# Designing a nanobody against a bacterial antitoxin

The target is a bacterial antitoxin, or possibly one domain of it.

Target sequence: MDRSEKKLLFDISTAIENIENYIGPQKVFEEYDSNAMLQDAVERNIEIIGEAVNRLLGINPDIKITNSRRIVDARNKIIHGYDTIENSQIWGIIIIHLPVLKAEVDHLLAK

Starting nanobody, numbered sequentially along the chain: QVQLQESGGGLVQPGGSLRLSCAASGTGSSGRVAGWYRQAPGKERELVASILPGDKLLYAESVEGRFTISRDNVKNTLYLQMNSLKPEDTAMYYCRDYVTASWGQGTQVTVSS

This is the structural model for those sequences.
């Protein structure tokens, strides 16, 4: 596996762990939805994840990452600011998509 | 909160087999996105196998063809069938539930003559 590829995968794994730590084990949407600082921290890490996924696709278009488009699209909405991404949409990414991405990334790092 | 408890580890000779179990209890997750990791002394914890949505299975290259991950949805238990064991498989094995980001306590597997 390419050294650049490993770094991007590690960055994704780390950013997911950051989000998990920030949200806490209880995973309460109302706590997230009422805390602007937490929202900013989570959005920053989604941005890192989406950028890293986008760069991975450029290096290795065949990389086995499920729903890569959805994650990149979330990052694009955050960056561009036209369509404010709703907190519930970010939460869906966290609860539904990040667990799968973490497993896939850790698998790729173990090759 | 999910509590994960691994079992089934032990001492086995090279070429032998073991089946690890990870029983999940508590609330929150069905364990449908879950996996096994291992950590040998002085090394980083590494992924061994995962189950993803749609029953997609992923295996580390070092165990592919020898290990099989499976899940009993009724018992809420994750399994790792380990065949053709090698000394290099010696490690503490942990299960992980990806949805809750939970780890078990680990079960020791030792492969030695």
């Amino acid at each position: 596996m390419d050294r650049s590829e490993k770094k991007l995968l590690f960055d994704i794994s780390t950013a997911i762990e950051n989000i998990e730590n920030y949200i806490g084990p209880q995973k309460v949407f109302e706590e997230y939805d009422s805390n602007a600082m937490l929202q900013d921290a989570v959005e920053r890490n989604i941005e890192i994840i989406g950028e890293a996924v986008n760069r991975l696709l450029g290096i290795n278009p065949d990389i086995k990452i499920t729903n890569s488009r959805r994650i990149v699209d979330a990052r694009n909405k955050i960056i561009h600011g036209y369509d404010t991404i709703e907190n519930s949409q970010i939460w869906g990414i966290i609860i539904i998509h990040l667990p799968v991405l973490k497993a896939e990334v850790d698998h790729l790092l173990a090759k | 909160q999910v509590q994960l408890q691994e079992s089934g580890g032990g001492l086995v000779q090279p070429g032998g087999s073991l089946r690890l179990s990870c029983a999940a209890s508590g609330t929150g997750s069905s364990g449908r996105v879950a996996g096994w990791y291992r950590q040998a002394p002085g090394k980083e914890r590494e992924l061994v196998a995962s189950i993803l949505p749609g029953d997609k299975l992923l295996y580390a290259e070092s165990v592919e063809g020898r290990f099989t991950i499976s899940r009993d949805n009724v018992k809420n238990t994750l399994y790792l069938q380990m065949n053709s064991l090698k000394p290099e498989d010696t490690a503490m094995y942990y299960c992980r539930d990806y949805v809750t980001a939970s780890w078990g306590q680990g079960t020791q597997v030792t492969v030695s003559s």

All structures and binding effects described here are computed predictions, and none has been measured.

## The CDR1 and CDR2 loops

The first candidate has methionine in place of the binder's Gly31, phenylalanine in place of Arg32 and phenylalanine in place of Leu52. The first two, in CDR1, have no lasting target contact, while Leu52 in CDR2 rests against the target's Glu104. The candidate ranks far worse than the starting design, which remains the baseline. No reliable binding arrangement emerges, so no single substitution can be blamed.

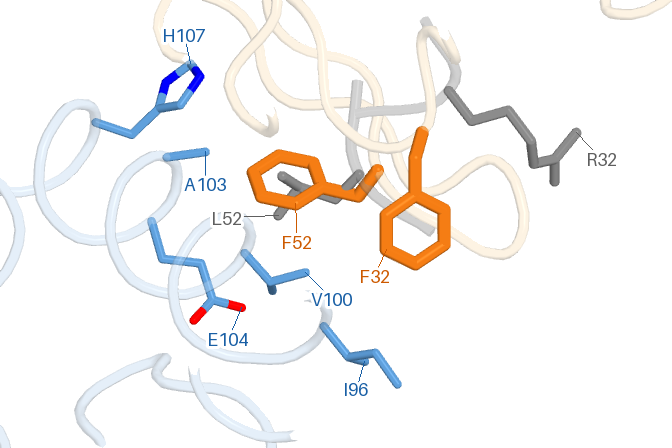
Phenylalanines at binder positions 32 and 52 near the target's Ile96, Val100 and Glu104, with old side chains gray, new ones orange and target residues blue. In every panel, a dashed line is a polar contact in that particular model; the text counts only contacts that most of the models share.

Next come phenylalanine in place of the binder's Arg32, proline in place of Leu58 and lysine in place of Arg96. Arg32 has no stable partner, Leu58 in CDR2 lies against the target's Glu104 and His107, and Arg96 in CDR3 forms a salt bridge with the target's Glu20. The set is predicted to be strongly deleterious, and the complex is left uncertain. Proline removes a backbone NH and restricts the chain, which may distort CDR2.

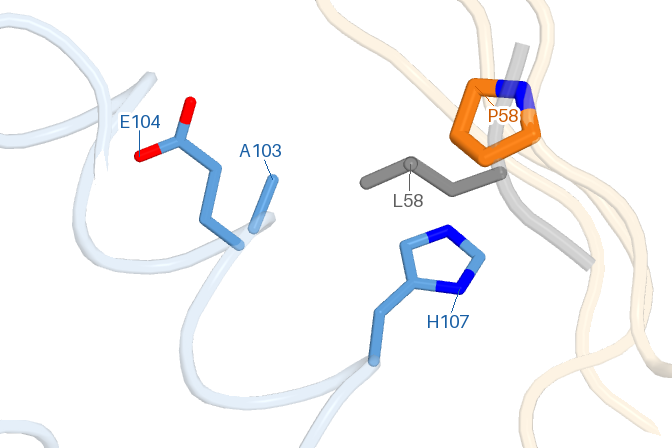
Proline in place of the binder's Leu58, beside the target's Ala103, Glu104 and His107.

The third candidate puts valine in place of the binder's Pro53, a CDR2 residue touching the target's Val100, and tryptophan in place of Leu58, which meets the target's Glu104 and His107. It ranks far worse and cannot be positioned with confidence. Valine may loosen the loop, or the large indole may crowd the target's helix.

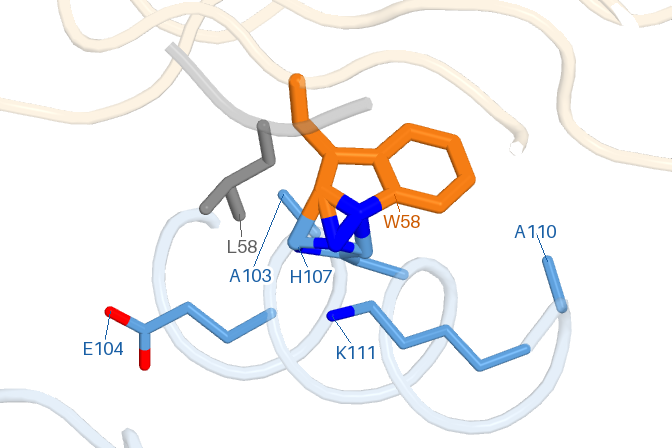
Tryptophan in place of the binder's Leu58, near the target's Glu104, His107, Ala110 and Lys111.

Another combines phenylalanine in place of the binder's Arg32, threonine in place of Ser50 and phenylalanine in place of Leu52. Arg32 lacks a steady contact, Ser50 in CDR2 grazes the target's Ala103, and Leu52 meets the target's Glu104. The combination is predicted to impair binding severely. There is no dependable structure to explain why, though every candidate with Phe32 so far has fared badly.

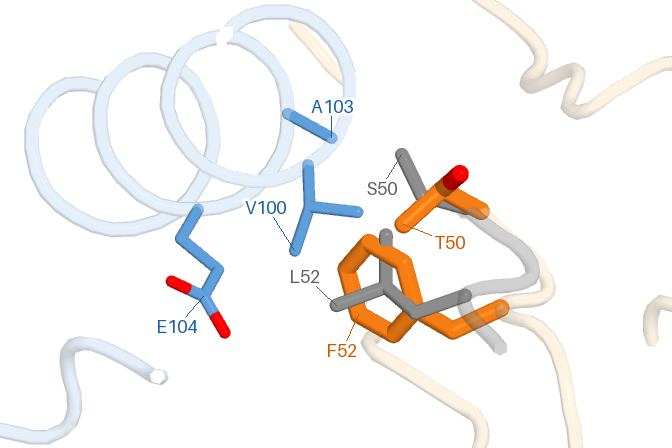
The binder's Thr50 and Phe52, laid onto the baseline's pose, with the target's Val100, Ala103 and Glu104.

The fifth candidate has tyrosine in place of the binder's Leu58, histidine in place of Tyr59 and glutamate in place of Thr100. Leu58 contacts the target's Glu104 and His107, Tyr59 makes a backbone hydrogen bond to that histidine, and Thr100 in CDR3 brushes the target's Lys27. The modelled interaction gets much weaker, with no clear binding mode. As with tryptophan, an aromatic ring may fit poorly at position 58, but it is not tested alone.

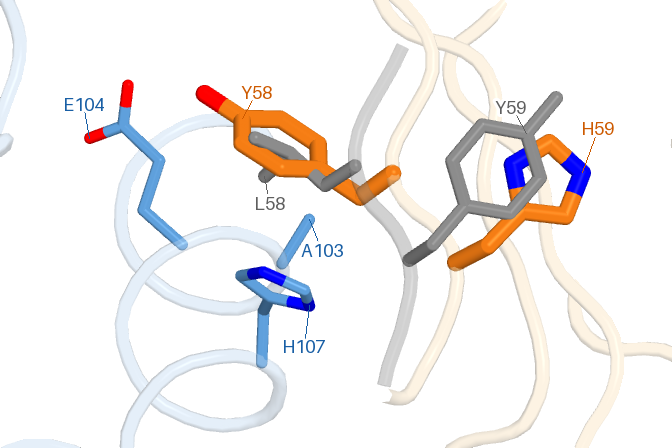
Tyrosine and histidine at binder positions 58 and 59, near the target's Ala103, Glu104 and His107.

## Around the target's Val100 and Glu104

Two CDR2 neighbours change next, with arginine in place of the binder's Lys56 and lysine in place of Leu57. Lys56 forms a salt bridge with the target's Glu104, and Leu57 has no regular partner. This candidate ranks far better and becomes the baseline.

Arg56 keeps the salt bridge, and Lys57 makes no steady contact. Elsewhere, the binder's Arg32 now hydrogen-bonds to the backbone of the target's Ile95 and Ile96, and the binder's Val33 reaches the target's Pro99. The framework's Tyr37 loses its packing against the target's Asp106. Arginine's long reach and broad guanidinium group may suit the glutamate and let the nanobody settle differently, although the two substitutions cannot be credited separately.

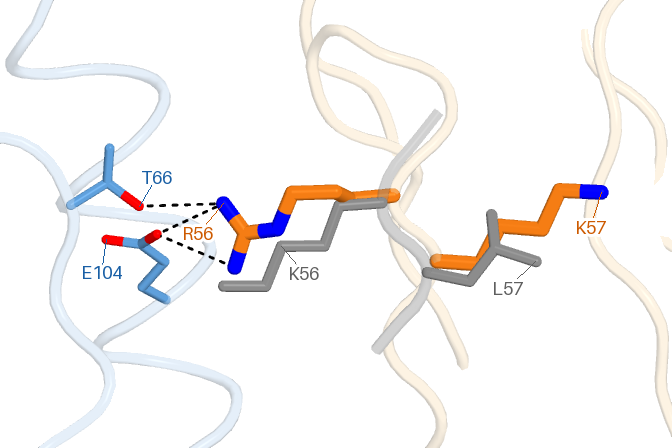
Arginine and lysine at binder positions 56 and 57, with the target's Thr66 and Glu104.

From this baseline, a candidate takes proline in place of the binder's Arg32, glycine in place of Arg56 and glycine in place of Val99. These residues respectively bond to the target's Ile95 and Ile96 backbone, pair with its Glu104 and touch its Pro99. The change is predicted to be very harmful, and no trustworthy complex results. The likely reason is that all three loops lose a contacting side chain at once.

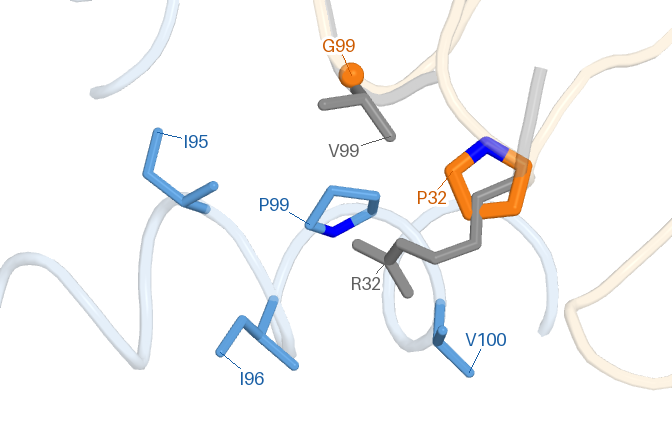
Proline and glycine at binder positions 32 and 99, near the target's Ile95, Ile96, Pro99 and Val100.

The eighth candidate pairs proline in place of the binder's Leu58, which lies against the target's Glu104 and His107, with lysine in place of Arg96, the partner of the target's Glu20. It ranks far worse, again without a well-defined complex. This pair, seen earlier alongside Phe32, is therefore damaging even with Arg32 intact.

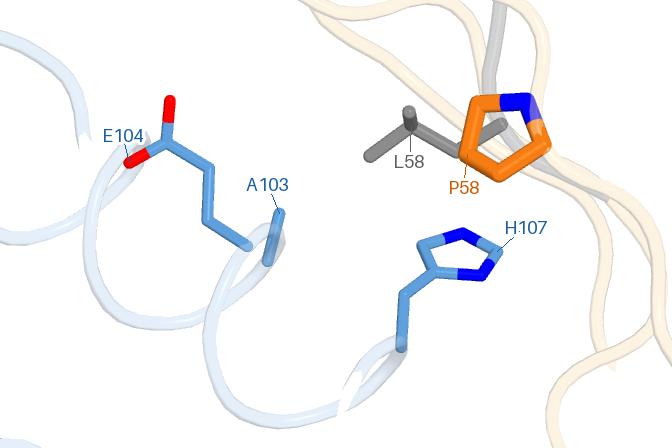
Proline at binder position 58, facing the target's Ala103, Glu104 and His107.

Lysine in place of the binder's Arg96, which bridges to the target's Glu20, then appears with phenylalanine in place of Leu52, now touching the target's Ala103 and Glu104. The modelled interaction gets much weaker, and the nanobody's placement is uncertain. Lysine preserves the charge but not arginine's reach or hydrogen-bonding pattern, which may matter, though the phenylalanine could also contribute.

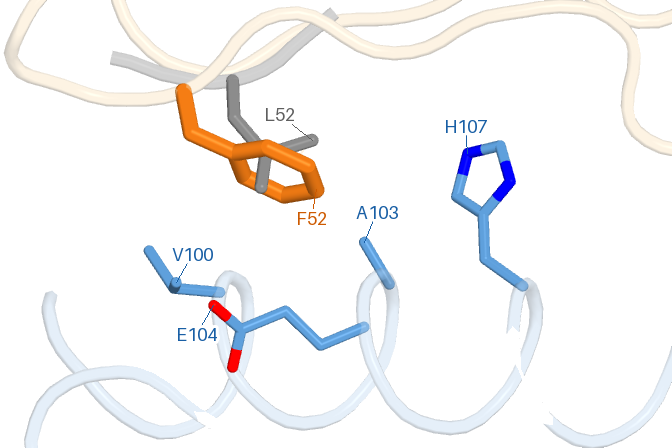
Phenylalanine in place of the binder's Leu52, near the target's Val100, Ala103, Glu104 and His107.

The next candidate has threonine in place of the binder's Lys57, which has no steady partner, and proline in place of Leu58, which contacts the target's Glu104 and His107. It is predicted to be strongly deleterious. Thr57 makes no lasting contact, while Pro58 keeps His107 but loses Glu104. The binder's Ser50 gains packing and a hydrogen bond with the target's His107, yet Arg32 loses its bonds to the target's backbone and Val33 leaves the target's Pro99. Proline plausibly shifts the whole nanobody at CDR1's expense.

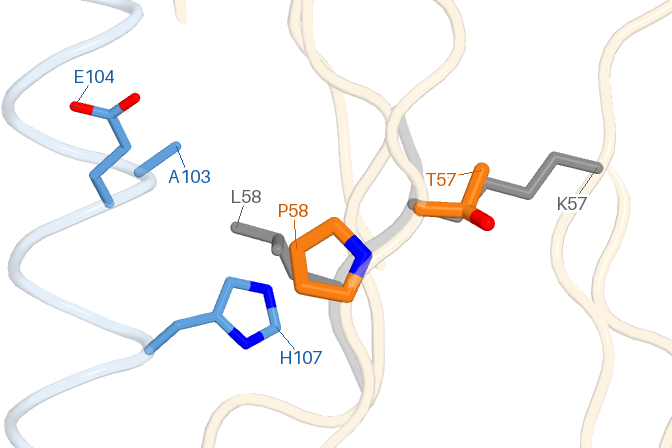
Threonine and proline at binder positions 57 and 58, beside the target's Ala103, Glu104 and His107.

Leucine in place of the binder's Arg32, aspartate in place of Val33 and serine in place of Leu58 follow. Arg32 bonds to the target's Ile95 and Ile96 backbone, Val33 sits against its Pro99 and Val100, and Leu58 meets its Glu104 and His107. The candidate ranks far worse and yields no credible arrangement. Leucine's side chain cannot donate hydrogen bonds, aspartate brings charge to a nonpolar patch, and serine offers little surface, so any of them could be responsible.

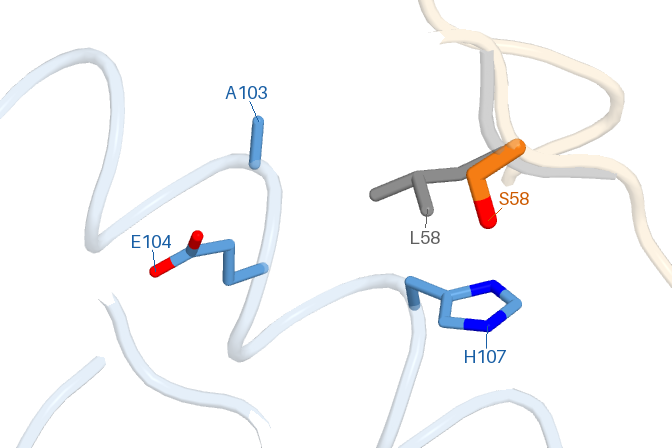
Serine at binder position 58, laid onto the baseline's pose, with the target's Ala103, Glu104 and His107.

The twelfth candidate carries phenylalanine in place of the binder's Leu52 and proline in place of Leu58. Both leucines touch the target's Glu104, with Leu52 also reaching its Ala103 and Leu58 its His107. The pair is predicted to impair binding greatly, and the complex is unresolved. Proline's earlier showings make it the likelier cause.

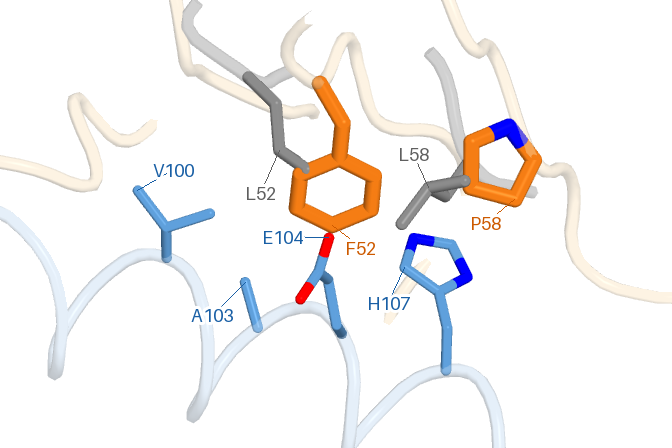
The binder's Phe52 and Pro58, with the target's Val100, Ala103, Glu104 and His107.

## CDR3 and its CDR2 partners

Here a candidate has arginine in place of the binder's Pro53, threonine in place of Tyr59 and asparagine in place of Thr100. Pro53 rests on the target's Val100, while Tyr59 now only skims the target's His107, and Thr100 its Pro25 and Lys27. The modelled interaction gets much weaker.

Thr59 and Asn100 remain marginal. Arg53 gives up the target's Val100 and bonds to the backbone of its Ile96, and the binder's Tyr37 regains packing with the target's Asp106. However, the binder's Arg32 loses its backbone bonds, and Val33 loses the target's Pro99. The new arginine may compete with Arg32 for the same site.

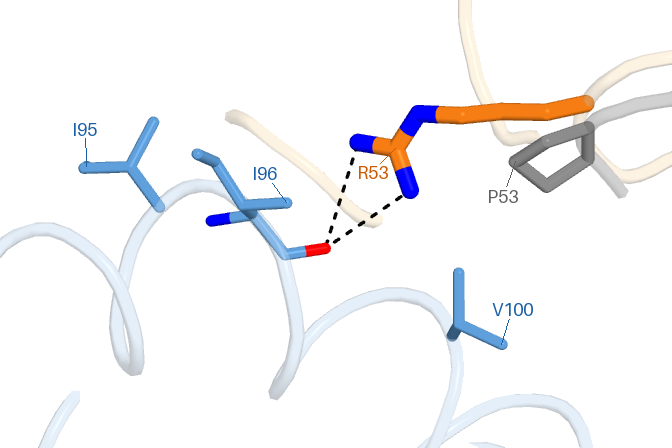
Arginine in place of the binder's Pro53, near the target's Ile95, Ile96 and Val100.

The following candidate uses histidine in place of the binder's Leu52, which touches the target's Ala103 and Glu104, and valine in place of Tyr98, which spans the target's Pro99, Lys102 and Ala103. It ranks far worse, with no convincing binding mode. Valine probably cannot cover the surface that the tyrosine ring does, and histidine makes position 52 more polar.

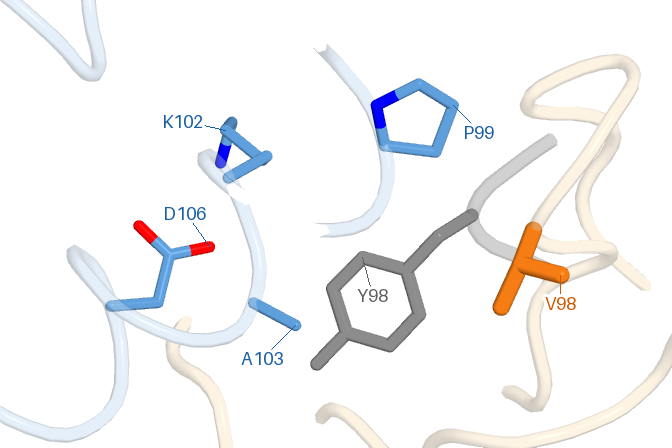
Valine in place of the binder's Tyr98, with the target's Pro99, Lys102, Ala103 and Asp106.

Within CDR3, isoleucine in place of Thr100 is combined with proline in place of Ala101. Thr100 lightly touches the target's Pro25 and Lys27, and Ala101 lies against the target's Glu20. The pair is predicted to be very harmful. Both new residues keep those contacts, but the binder's Arg96 comes close to the like-charged Lys102 of the target, and the binder's Arg32 loses its bond to the target's Ile95. A stiffer loop might cause this, though the contacts hardly explain so large an effect.

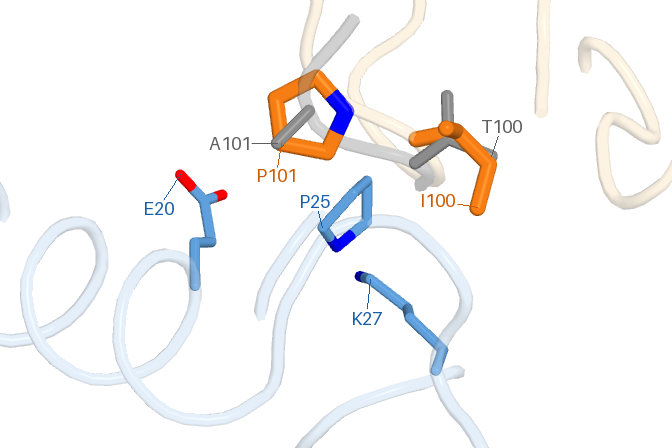
Isoleucine and proline at binder positions 100 and 101, near the target's Glu20, Pro25 and Lys27.

## Along the helix bearing His107

The sixteenth candidate has threonine in place of the binder's Ser50, phenylalanine in place of Leu52 and threonine in place of Lys57. Ser50 grazes the target's Ala103, Leu52 contacts its Ala103 and Glu104, and Lys57 has no steady partner. The set is predicted to be beneficial and becomes the baseline.

Thr50 both hydrogen-bonds to the target's His107 and nestles against it. Phe52 extends across the target's Val100 as well as Ala103 and Glu104, while Thr57 makes no lasting contact. The binder's Tyr98 gains a hydrogen bond to the target's Asp106, and Arg96 loses its salt bridge with the target's Glu20.

The added methyl group and aromatic ring probably fill space along the helix, although no substitution is isolated. Phe52 has appeared in several poor candidates, always with Phe32, Lys96 or Pro58. Those companions may have masked its value, or it may need the support of Thr50 and Arg56 together.

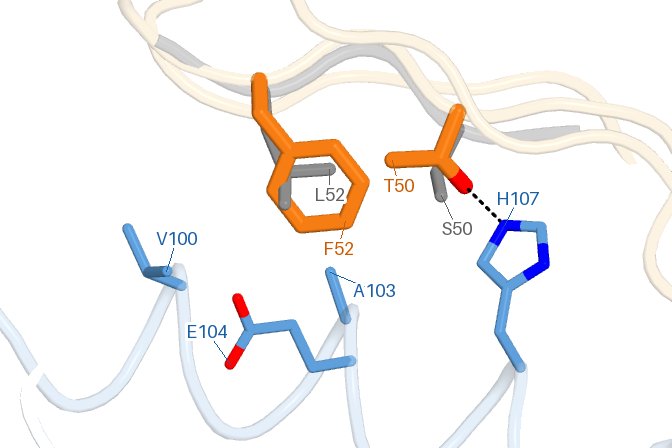
Threonine and phenylalanine at binder positions 50 and 52, with the target's Val100, Ala103, Glu104 and His107.

The next candidate introduces valine in place of the binder's Thr50, isoleucine in place of Phe52 and phenylalanine in place of Leu58. Thr50 bonds to the target's His107, Phe52 covers its Val100, Ala103 and Glu104, and Leu58 now touches just His107. It ranks far worse and has no reliable placement. Valine lacks threonine's hydroxyl, isoleucine is smaller than phenylalanine, and position 58 again receives a ring, so the causes may be several.

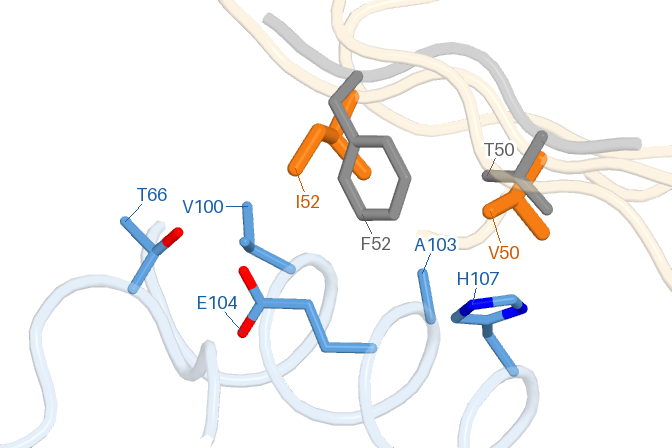
Valine and isoleucine at binder positions 50 and 52, near the target's Val100, Ala103, Glu104 and His107.

Aspartate in place of the binder's Gly54, which has no steady contact, is paired with proline in place of Leu58, which rests against the target's His107. The candidate ranks worse. Asp54 finds no partner and Pro58 still touches His107, but the binder's Thr50 loses its hold on that histidine and Val33 slips off the target's Pro99. Proline again seems to disturb contacts beyond its own, though losing the flexible glycine may contribute.

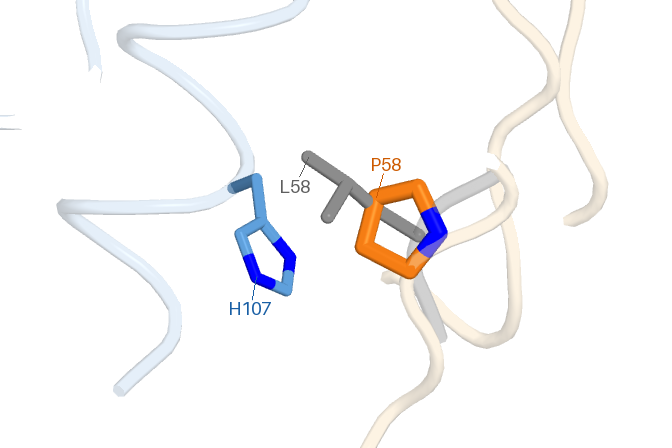
Proline in place of the binder's Leu58, beside the target's His107.

Another candidate has leucine in place of the binder's Arg56, proline in place of Val99 and leucine in place of Ala101. The old residues respectively form the salt bridge with the target's Glu104, touch its Pro99 and lie against its Glu20. The set is predicted to be strongly deleterious, leaving the complex ill-defined. Leucine cannot pair with a carboxylate, and the other substitutions may reshape CDR3.

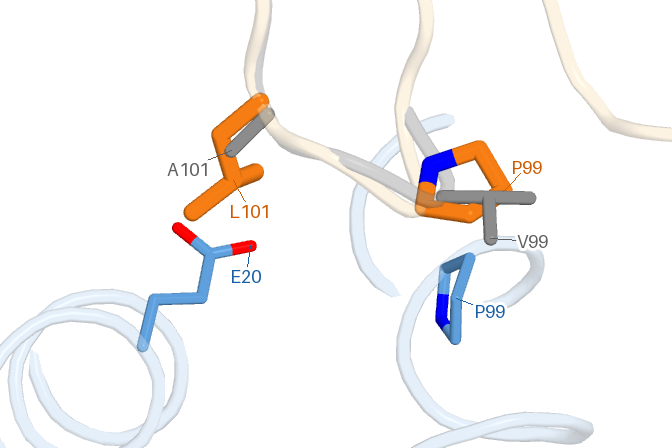
The binder's Pro99 and Leu101, laid onto the baseline's pose, with the target's Glu20 and Pro99.

## What this target wants from a binder

The best design overall is the sixteenth candidate, which differs from the start at Thr50, Phe52, Arg56 and Thr57. It ranks far better than the starting nanobody, and its interface is predicted with confidence.

Final sequence: QVQLQESGGGLVQPGGSLRLSCAASGTGSSGRVAGWYRQAPGKERELVATIFPGDRTLYAESVEGRFTISRDNVKNTLYLQMNSLKPEDTAMYYCRDYVTASWGQGTQVTVSS

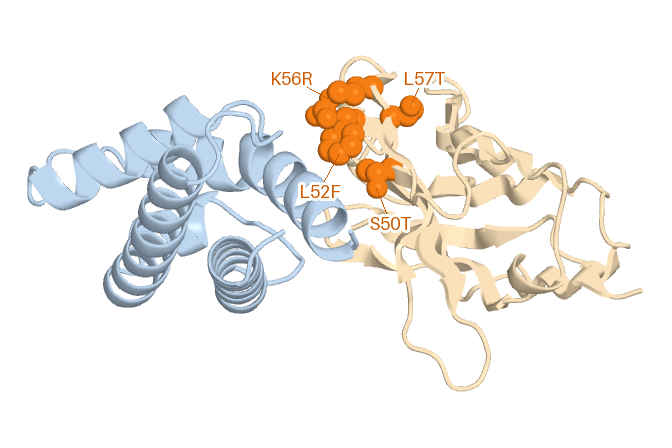
The whole final complex, with the target pale blue, the binder pale orange and the side chains that differ from the start as orange spheres.

The predictions favor nonpolar cover over the target's Pro99, Val100 and Ala103, supplied by the binder's Val33, Phe52, Pro53, Tyr98 and Val99. The framework's Leu47 extends this cover to the target's Asp106, His107 and Ala110.

Around that patch, they favor well-placed polar groups. The binder's Arg56 pairs with the target's Glu104, and its Arg32 bonds to the backbone of the target's Ile96. A small hydroxyl-bearing residue, the binder's Thr50, suits the target's His107, while the hydroxyls of the binder's Tyr37 and Tyr98 suit the target's Asp106.

Leucine is the preferred residue at binder position 58, since every candidate with proline, serine or an aromatic there ranks worse. The predictions also disfavor candidates that replace the binder's Arg32 or Pro53, remove the charge at 56, shrink Tyr98 or put proline into CDR3. Those with lysine at binder position 96 also rank poorly, although Arg96 ends up near the target's Lys102 and without its salt bridge. Because the substitutions all come in groups, these preferences are inferences about combinations, and a residue that fares poorly in one setting may still suit another.